The target was the Replicative helicase inhibitor G39P N-terminal domain-containing protein from Bacillota.

Target sequence: MQDTIIQLKALGQMPDSLTGNPAGELVSKYDELLIKVKTPLTEEEVEALIGIFPESTMYEVEWTLLHLVETYMKPELLSKYRNLISKCPSEEWRDTMKVRLDNWEKKNGRLI

Starting antibody Fv, numbered sequentially along each chain: VH: EVQLVESGGGLVQPGRSLRLSCAASGFTSDIIVDNWVRQAPGKGLEWVSGIIVDIILDSYADSVQGRFTISRDNGKNSLYLQMNSLRAEDTALYFCAKILGRRRSGDAFDVWGQGTMVTVSS VL: QSELTQPRSVSGSPGQSVTISCTGSSSDELKKRLVHWYQQHPGKAPKLLISGNSNRQSGVPDRFSGSKSGNTASLTISGLQAEDEADYYCQSTDPATGVSVFGTGTDVTVL

Modelled complex:
Amino acid sequence: MQDTIIQLKALGQMPDSLTGNPAGELVSKYDELLIKVKTPLTEEEVEALIGIFPESTMYEVEWTLLHLVETYMKPELLSKYRNLISKCPSEEWRDTMKVRLDNWEKKNGRLI
Amino acid sequence: EVQLVESGGGLVQPGRSLRLSCAASGFTSDIIVDNWVRQAPGKGLEWVSGIIVDIILDSYADSVQGRFTISRDNGKNSLYLQMNSLRAEDTALYFCAKILGRRRSGDAFDVWGQGTMVTVSS
Amino acid sequence: QSELTQPRSVSGSPGQSVTISCTGSSSDELKKRLVHWYQQHPGKAPKLLISGNSNRQSGVPDRFSGSKSGNTASLTISGLQAEDEADYYCQSTDPATGVSVFGTGTDVTVL
Repeated sequence: MQDTIIQLKALGQMPDSLTGNPAGELVSKYDELLIKVKTPLTEEEVEALIGIFPESTMYEVEWTLLHLVETYMKPELLSKYRNLISKCPSEEWRDTMKVRLDNWEKKNGRLI
Repeated sequence: EVQLVESGGGLVQPGRSLRLSCAASGFTSDIIVDNWVRQAPGKGLEWVSGIIVDIILDSYADSVQGRFTISRDNGKNSLYLQMNSLRAEDTALYFCAKILGRRRSGDAFDVWGQGTMVTVSS
Repeated sequence: QSELTQPRSVSGSPGQSVTISCTGSSSDELKKRLVHWYQQHPGKAPKLLISGNSNRQSGVPDRFSGSKSGNTASLTISGLQAEDEADYYCQSTDPATGVSVFGTGTDVTVL
């Protein structure tokens, strides 16, 4: 597992900026680490990243996280990815990723 | 920075087709989502279509569903809008607009082109 | 009904504050979505001012502020200046479907 992802996992779930007031240094640390993440990702790395989604938002930093996690969305990995999504601690992000996966599979799953 | 140039607009008759292009240059690796947004003369902004770059997931406004198709050539960093069965109400200035993933702007449209004019008239 | 409702026009004198509302077409549409704000001067492309309800973009004056409460987002321009005379749009995207909607737009006039 990449050292950057080990650090993100150790930070844990992003604090929610709608219901809290996370310190600017903490927000910047998540953002700076996410920029350094290298693709392709392993299954364990995707699981670790899925675990850090905020309940809703942390000043939009979670969008970088979403786009990283979605690089695992490939025809041969769809069942694994669906299982990983189910482990997301945020109900909102879990449901969002499921709908995005369903839409992607409808349009792209036939190309296998 | 990312720079966007739209092309392919023009005057066409109802029922005909046009294909719009948007060429991107600069730090294009930051682009995550591509969009087409239109503005009829003297009117507001209307989102038309979007496509997620890495996973090729497209979506459409109800007004264009089934008539318009968004696509990308990732090798050229080019965005396209195929517009079929054009109607007078499709007359507008068409912008390409992009979401950049590393600007703390979430799913907002960070970068805009200057637009290309489409006129649908007999 | 995927249109966000804004007032058609708002006006104020220089130095006054104006507030532009943005309301979802259903009572829940904006509750869990981010709302973004754009400024458009005549003949120009839109410019992103505020993302994520309240995050002012680089180079945007601090007299611009955004907020959201329930199904209504607000853009406030405090200390109104002549160059603030423009059209303003809210926008949101359903993160699940990727479908975006713009508000109806507000013409801000500086008296």

All structures and binding effects described here were computed, not measured.

The first design combined heavy-chain p.Ile52Thr (CDR-H2) with light-chain p.Asn55Arg (CDR-L2). Ile52 had grazed target Arg100, and Asn55 had hydrogen-bonded to target Glu60. With the starting antibody as the baseline, the pair raised predicted affinity and was carried forward. Thr52 made no lasting contact, Arg55 brushed target Tyr59 and Glu60, and heavy-chain Arg104 settled against target Val61. Positive charge near Glu60 may have helped, though neither mutation was tested alone.

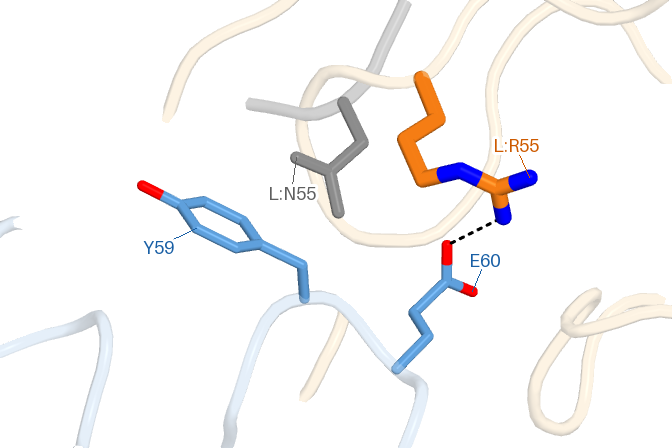
Light-chain p.Asn55Arg, with the old side chain gray, the new one orange, and target Tyr59 and Glu60 blue. Each close-up shows one of several predicted models, with close polar atoms joined by dashes; the discussion ignores those that don't recur across predictions.

Heavy-chain p.Ser105Lys and p.Gly106Trp changed two CDR-H3 residues that had skimmed target Glu60, with Gly106 also near target Trp63. In the modelled complex, this was a strongly affinity-reducing change. No reliable binding pose emerged. The loop may have lacked room for bulkier side chains or needed glycine's flexibility.

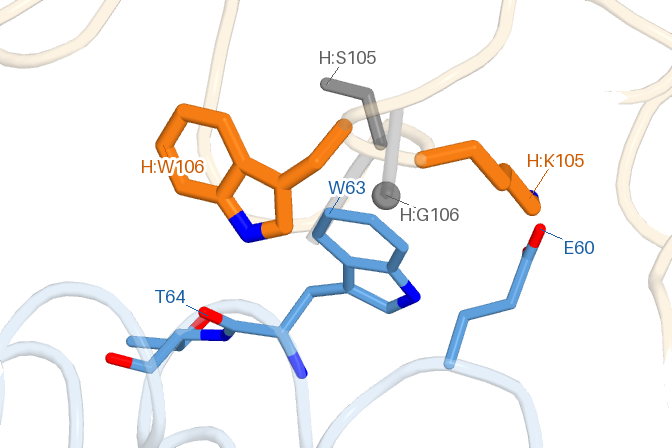
Heavy-chain p.Gly106Trp and p.Ser105Lys with target Glu60, Trp63 and Thr64.

Next came heavy-chain p.Ile55Leu (CDR-H2) and p.Gly106Leu. Ile55 had rested against target Glu70, Met73 and Trp104, its backbone hydrogen-bonded to Trp104, while Gly106 lay beside target Glu60 and Trp63. Relative to the baseline, predicted affinity was sharply lowered. The antibody could not be placed with confidence. Losing Gly106 was again a plausible cause, although altered branching at position 55 could have contributed.

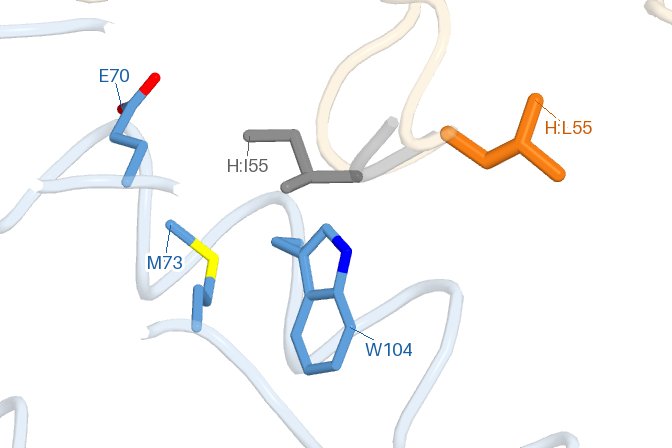
Heavy-chain p.Ile55Leu laid onto the baseline pose, with target Glu70, Met73 and Trp104.

Heavy-chain p.Leu57Pro (CDR-H2) was paired with light-chain p.Lys32Arg (CDR-L1). Leu57 had packed against target Arg100, Asn103 and Trp104, and Lys32 had just reached target Glu92. Against the baseline, computed binding was far worse. The pose was uncertain. Proline may have distorted CDR-H2 and removed leucine's packing, but its effect was not isolated.

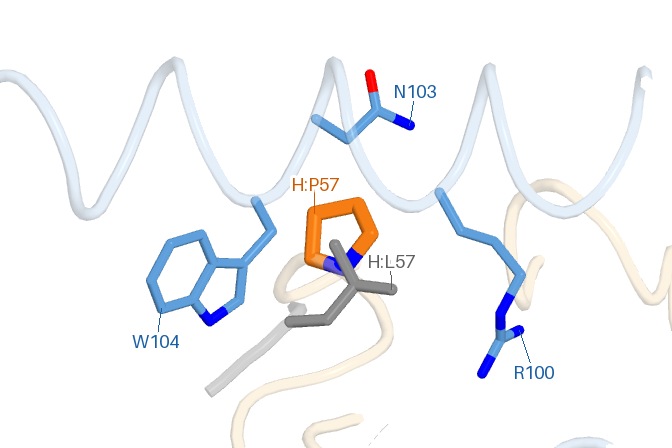
Heavy-chain p.Leu57Pro laid onto the baseline pose, with target Arg100, Asn103 and Trp104.

Heavy-chain p.Asp107Glu lengthened a CDR-H3 side chain that had leaned on target Trp63. It was expected to improve binding and joined the baseline. Glu107 still met Trp63, heavy-chain Arg103 gained packing against target Ile35, and light-chain Leu34 lost its packing against target Glu60. With charge unchanged, a small loop adjustment may have accounted for the gain.

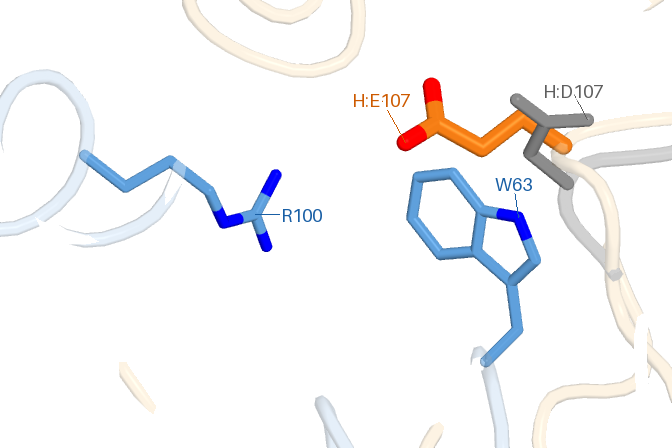
Heavy-chain p.Asp107Glu with target Trp63 and Arg100.

Light-chain p.Leu34Ile altered a CDR-L1 residue that had sat against target Thr57. The model suggested that it hindered recognition of the target. Ile34 only grazed target Thr57, Glu60, Glu62 and Trp63, and heavy-chain Arg103 left target Ile35, although CDR-H3 gained hydrogen bonds. Branching nearer the backbone probably fitted this surface less snugly.

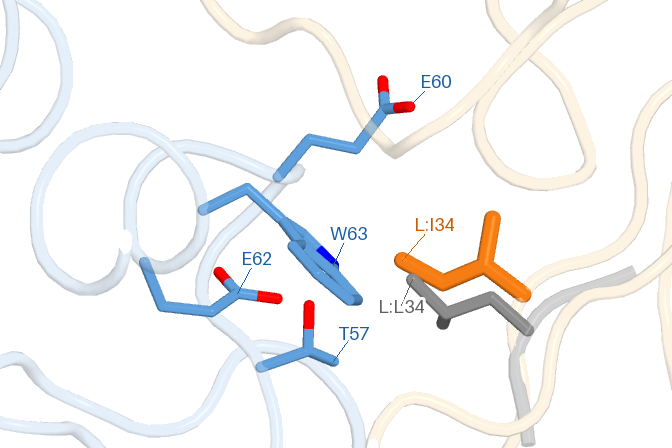
Light-chain p.Leu34Ile with target Thr57, Glu60, Glu62 and Trp63.

Light-chain p.Pro95Trp replaced a CDR-L3 proline that had nestled against target Trp63 and Thr96, its backbone hydrogen-bonded to target Arg100. Compared with the baseline, it greatly lowered predicted affinity. Trp95 kept the Trp63 contact and the hydrogen bond but lost Thr96, and heavy-chain Leu57 came off Arg100. Proline's compact, rigid ring probably suited the site better than a large indole.

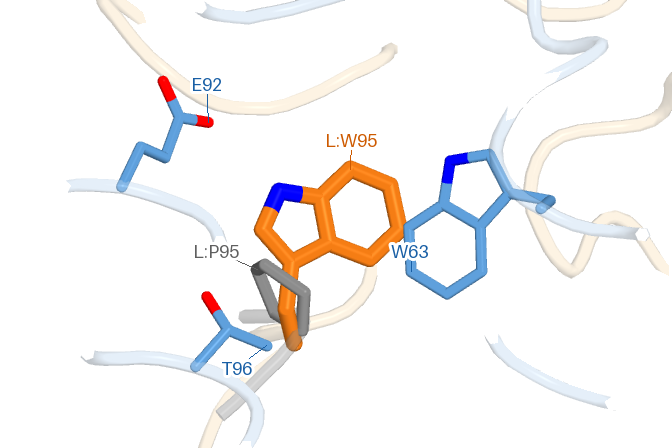
Light-chain p.Pro95Trp with target Trp63, Glu92 and Thr96.

Heavy-chain p.Ser105Asn and p.Phe109Leu both lay in CDR-H3. Ser105 had brushed target Glu60 and Trp63, whereas Phe109 had made no consistent contact. The pair was modelled as an affinity-enhancing change and was kept. Asn105 additionally skimmed target His67, Leu109 stayed off the target, and heavy-chain Arg104 gained a hydrogen bond to the backbone of target Tyr59. The benefit may have come indirectly, through loop shape.

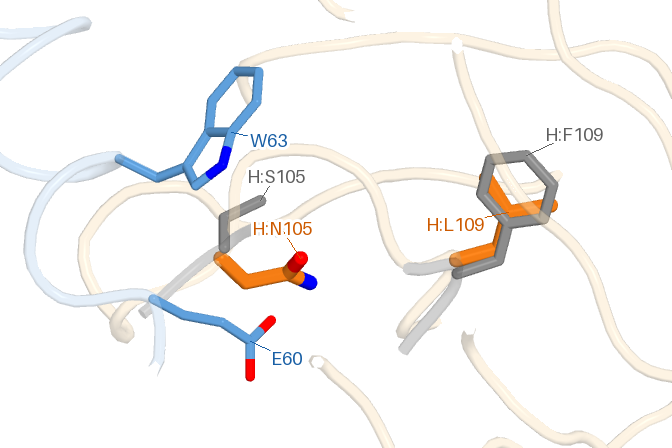
Heavy-chain p.Ser105Asn and p.Phe109Leu with target Glu60 and Trp63.

Heavy-chain p.Glu107Asp and light-chain p.Arg55Asn restored two starting residues. Glu107 had lain against target Trp63, and Arg55 by then formed a salt bridge with target Glu60. Relative to the baseline, computed affinity was much lower. Asp107 retained Trp63, but Asn55 hardly reached Glu60, and heavy-chain Arg104 lost packing against target Asp31 and Glu60. Losing the charge pair was a likely contributor.

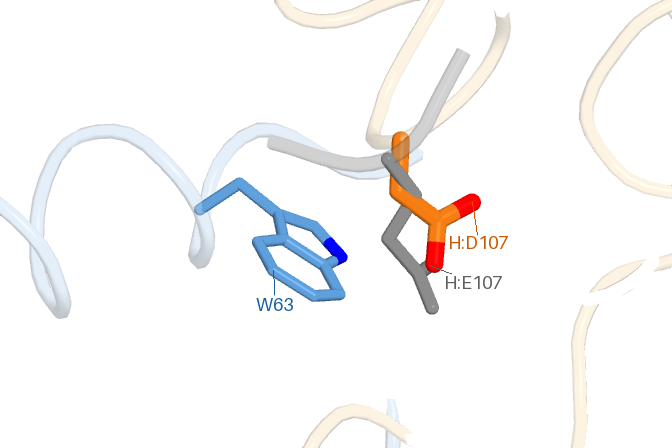
Heavy-chain p.Glu107Asp with target Trp63.

Another design joined heavy-chain p.Arg102Met (CDR-H3) to light-chain p.Gly52Lys (CDR-L2). Arg102 had hydrogen-bonded to the backbone of target Ile35, and the Gly52 backbone to target Glu60. Predicted binding came out far worse than the baseline. No dependable pose was found. Methionine's side chain could not donate arginine's hydrogen bond, and lysine may have crowded Glu60 despite its complementary charge.

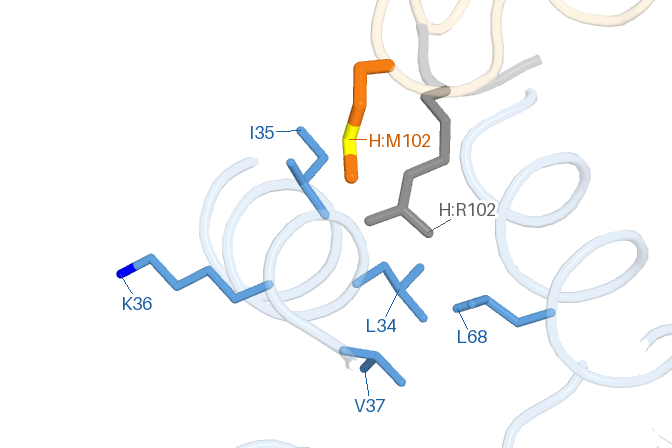
Heavy-chain p.Arg102Met with target Leu34, Ile35, Lys36, Val37 and Leu68.

Heavy-chain p.Glu107Asp returned alongside light-chain p.Leu34Pro. Glu107 had contacted target Trp63, and Leu34 target Thr57. The pair was expected to improve binding and entered the baseline. Asp107 packed against target Trp63 and His67 and hydrogen-bonded to His67, while Pro34 met target Glu60 and Trp63. Light-chain Lys32 gained packing against target Leu18 and Ser56 and a salt bridge with target Glu92, though light-chain Ser51 lost its hydrogen bond to Glu60. Proline may have held CDR-L1 in a better-fitting shape.

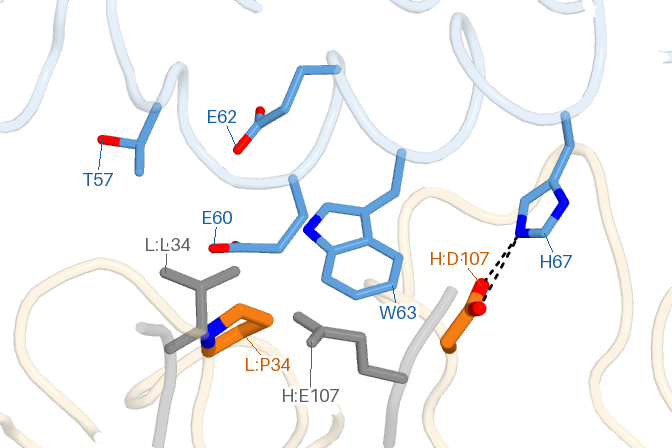
Light-chain p.Leu34Pro and heavy-chain p.Glu107Asp with target Thr57, Glu60, Glu62, Trp63 and His67.

Heavy-chain p.Arg102Phe came with light-chain p.Arg55Gly. Arg102 had hydrogen-bonded to the backbones of target Ile35 and Val37, and Arg55 had paired with target Glu60. The model suggested that these mutations hindered recognition. Phe102 merely brushed Ile35, and Gly55 had no stable contact. The missing hydrogen bonds and salt bridge probably outweighed a new backbone hydrogen bond from heavy-chain Ile56 to target Asn108.

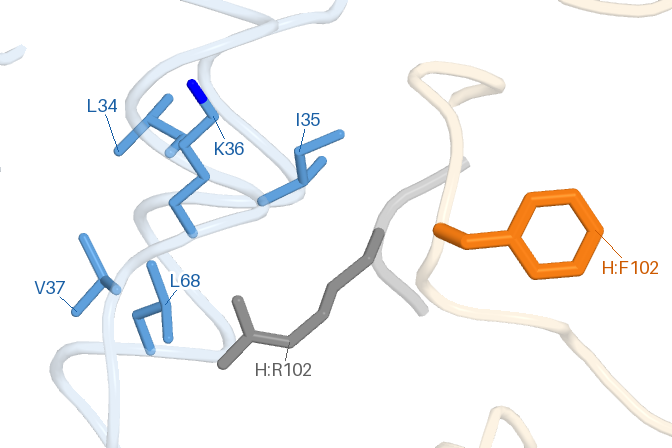
Heavy-chain p.Arg102Phe with target Leu34, Ile35, Lys36, Val37 and Leu68.

Heavy-chain p.Asp107Ser was combined with light-chain p.Pro95Gln. Asp107 had engaged target Trp63 and His67, and Pro95 had rested on target Trp63, Trp93 and Thr96. The pair lowered predicted affinity far below the baseline. Ser107 traded His67 for hydrogen bonds to target Glu60, Gln95 lost Thr96, and heavy-chain Arg102 released target Ile35 and Val37. Flexible, polar glutamine may have been a poor substitute for proline beside the tryptophans.

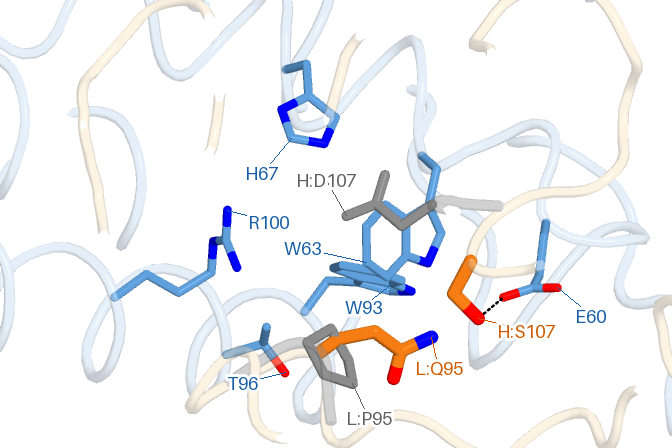
Light-chain p.Pro95Gln and heavy-chain p.Asp107Ser with target Glu60, Trp63, His67, Trp93, Thr96 and Arg100.

Heavy-chain p.Gly106Ala and light-chain p.Pro95Leu replaced the glycine beside target Glu60 and Trp63 and the proline against target Trp63, Trp93 and Thr96. This was computed to be a strongly affinity-reducing change. Ala106 pressed against Glu60 and Trp63, and Leu95 reached target Leu66 but lost Thr96. Heavy-chain Arg104 and light-chain Lys32 and Thr93 also lost some packing, suggesting that the added bulk displaced existing contacts.

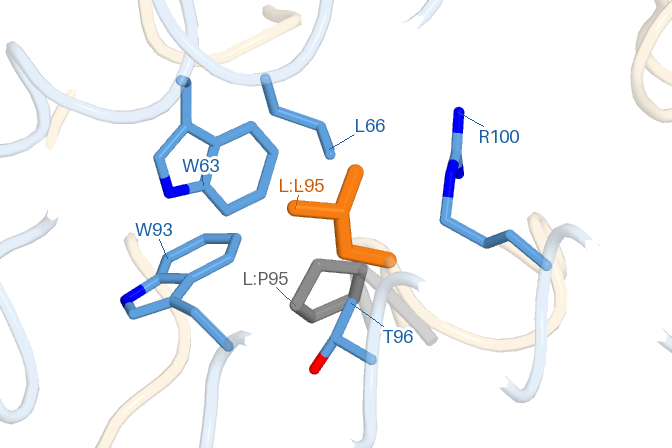
Light-chain p.Pro95Leu with target Trp63, Leu66, Trp93, Thr96 and Arg100.

Heavy-chain p.Ile55Met accompanied light-chain p.Pro95Tyr. Ile55 by then only grazed target Trp104, while Pro95 lay against target Trp63, Trp93 and Thr96. Relative to the baseline, predicted affinity fell steeply. Met55 brushed target Lys107, Tyr95 lost Thr96, and heavy-chain Arg102 lost its hydrogen bonds to the target backbone. Every Pro95 replacement had kept the bond to target Arg100 but forfeited Thr96, suggesting that the ring's fit mattered.

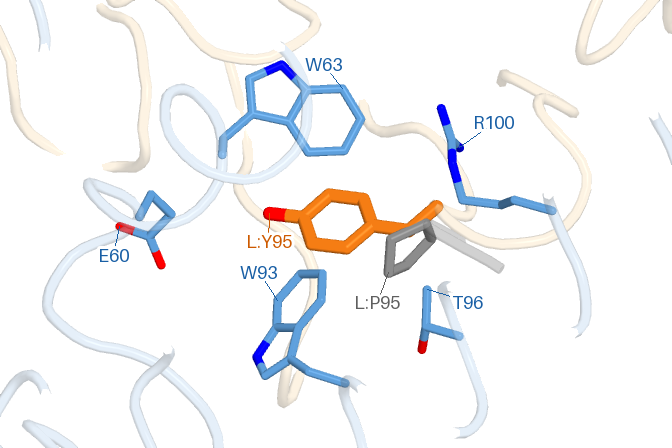
Light-chain p.Pro95Tyr with target Glu60, Trp63, Trp93, Thr96 and Arg100.

The best design carried heavy-chain p.Ile52Thr, p.Ser105Asn and p.Phe109Leu and light-chain p.Leu34Pro and p.Asn55Arg, with heavy-chain Asp107 restored. Its predicted binding was far better than the starting antibody's, and its interface was modelled with confidence.

Final sequence: VH: EVQLVESGGGLVQPGRSLRLSCAASGFTSDIIVDNWVRQAPGKGLEWVSGITVDIILDSYADSVQGRFTISRDNGKNSLYLQMNSLRAEDTALYFCAKILGRRRNGDALDVWGQGTMVTVSS VL: QSELTQPRSVSGSPGQSVTISCTGSSSDELKKRPVHWYQQHPGKAPKLLISGNSRRQSGVPDRFSGSKSGNTASLTISGLQAEDEADYYCQSTDPATGVSVFGTGTDVTVL

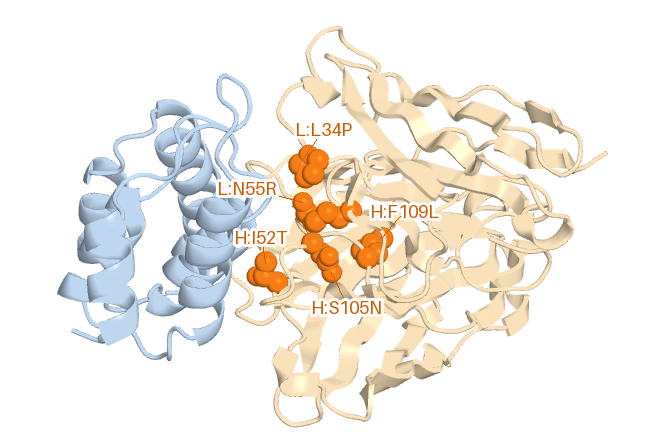
The final complex, with the target pale blue, the antibody pale orange and side chains differing from the start as orange spheres.

Overall, the predictions favored compact packing around target Trp63, supplied by light-chain Pro34, Thr93 and Pro95 and by an acidic residue at heavy-chain position 107, where aspartate in the Pro34 design also hydrogen-bonded to target His67. They favored complementary charges nearby: light-chain Arg55 with target Glu60, light-chain Lys32 with target Glu92, and heavy-chain Asp58 with target Lys107. Heavy-chain Arg102 and Arg104 provided long hydrogen-bond donors for the target backbone at Ile35, Val37 and Tyr59. Aliphatic heavy-chain Ile32, Ile56 and Leu57 covered target His67, Met73, Trp104 and Arg100.

The predictions disfavored replacing light-chain Pro95 or putting isoleucine at light-chain position 34. On the weaker evidence of paired mutations, they also disfavored enlarging heavy-chain Gly106 or light-chain Gly52, putting proline at heavy-chain position 57, and removing heavy-chain Arg102 or light-chain Arg55.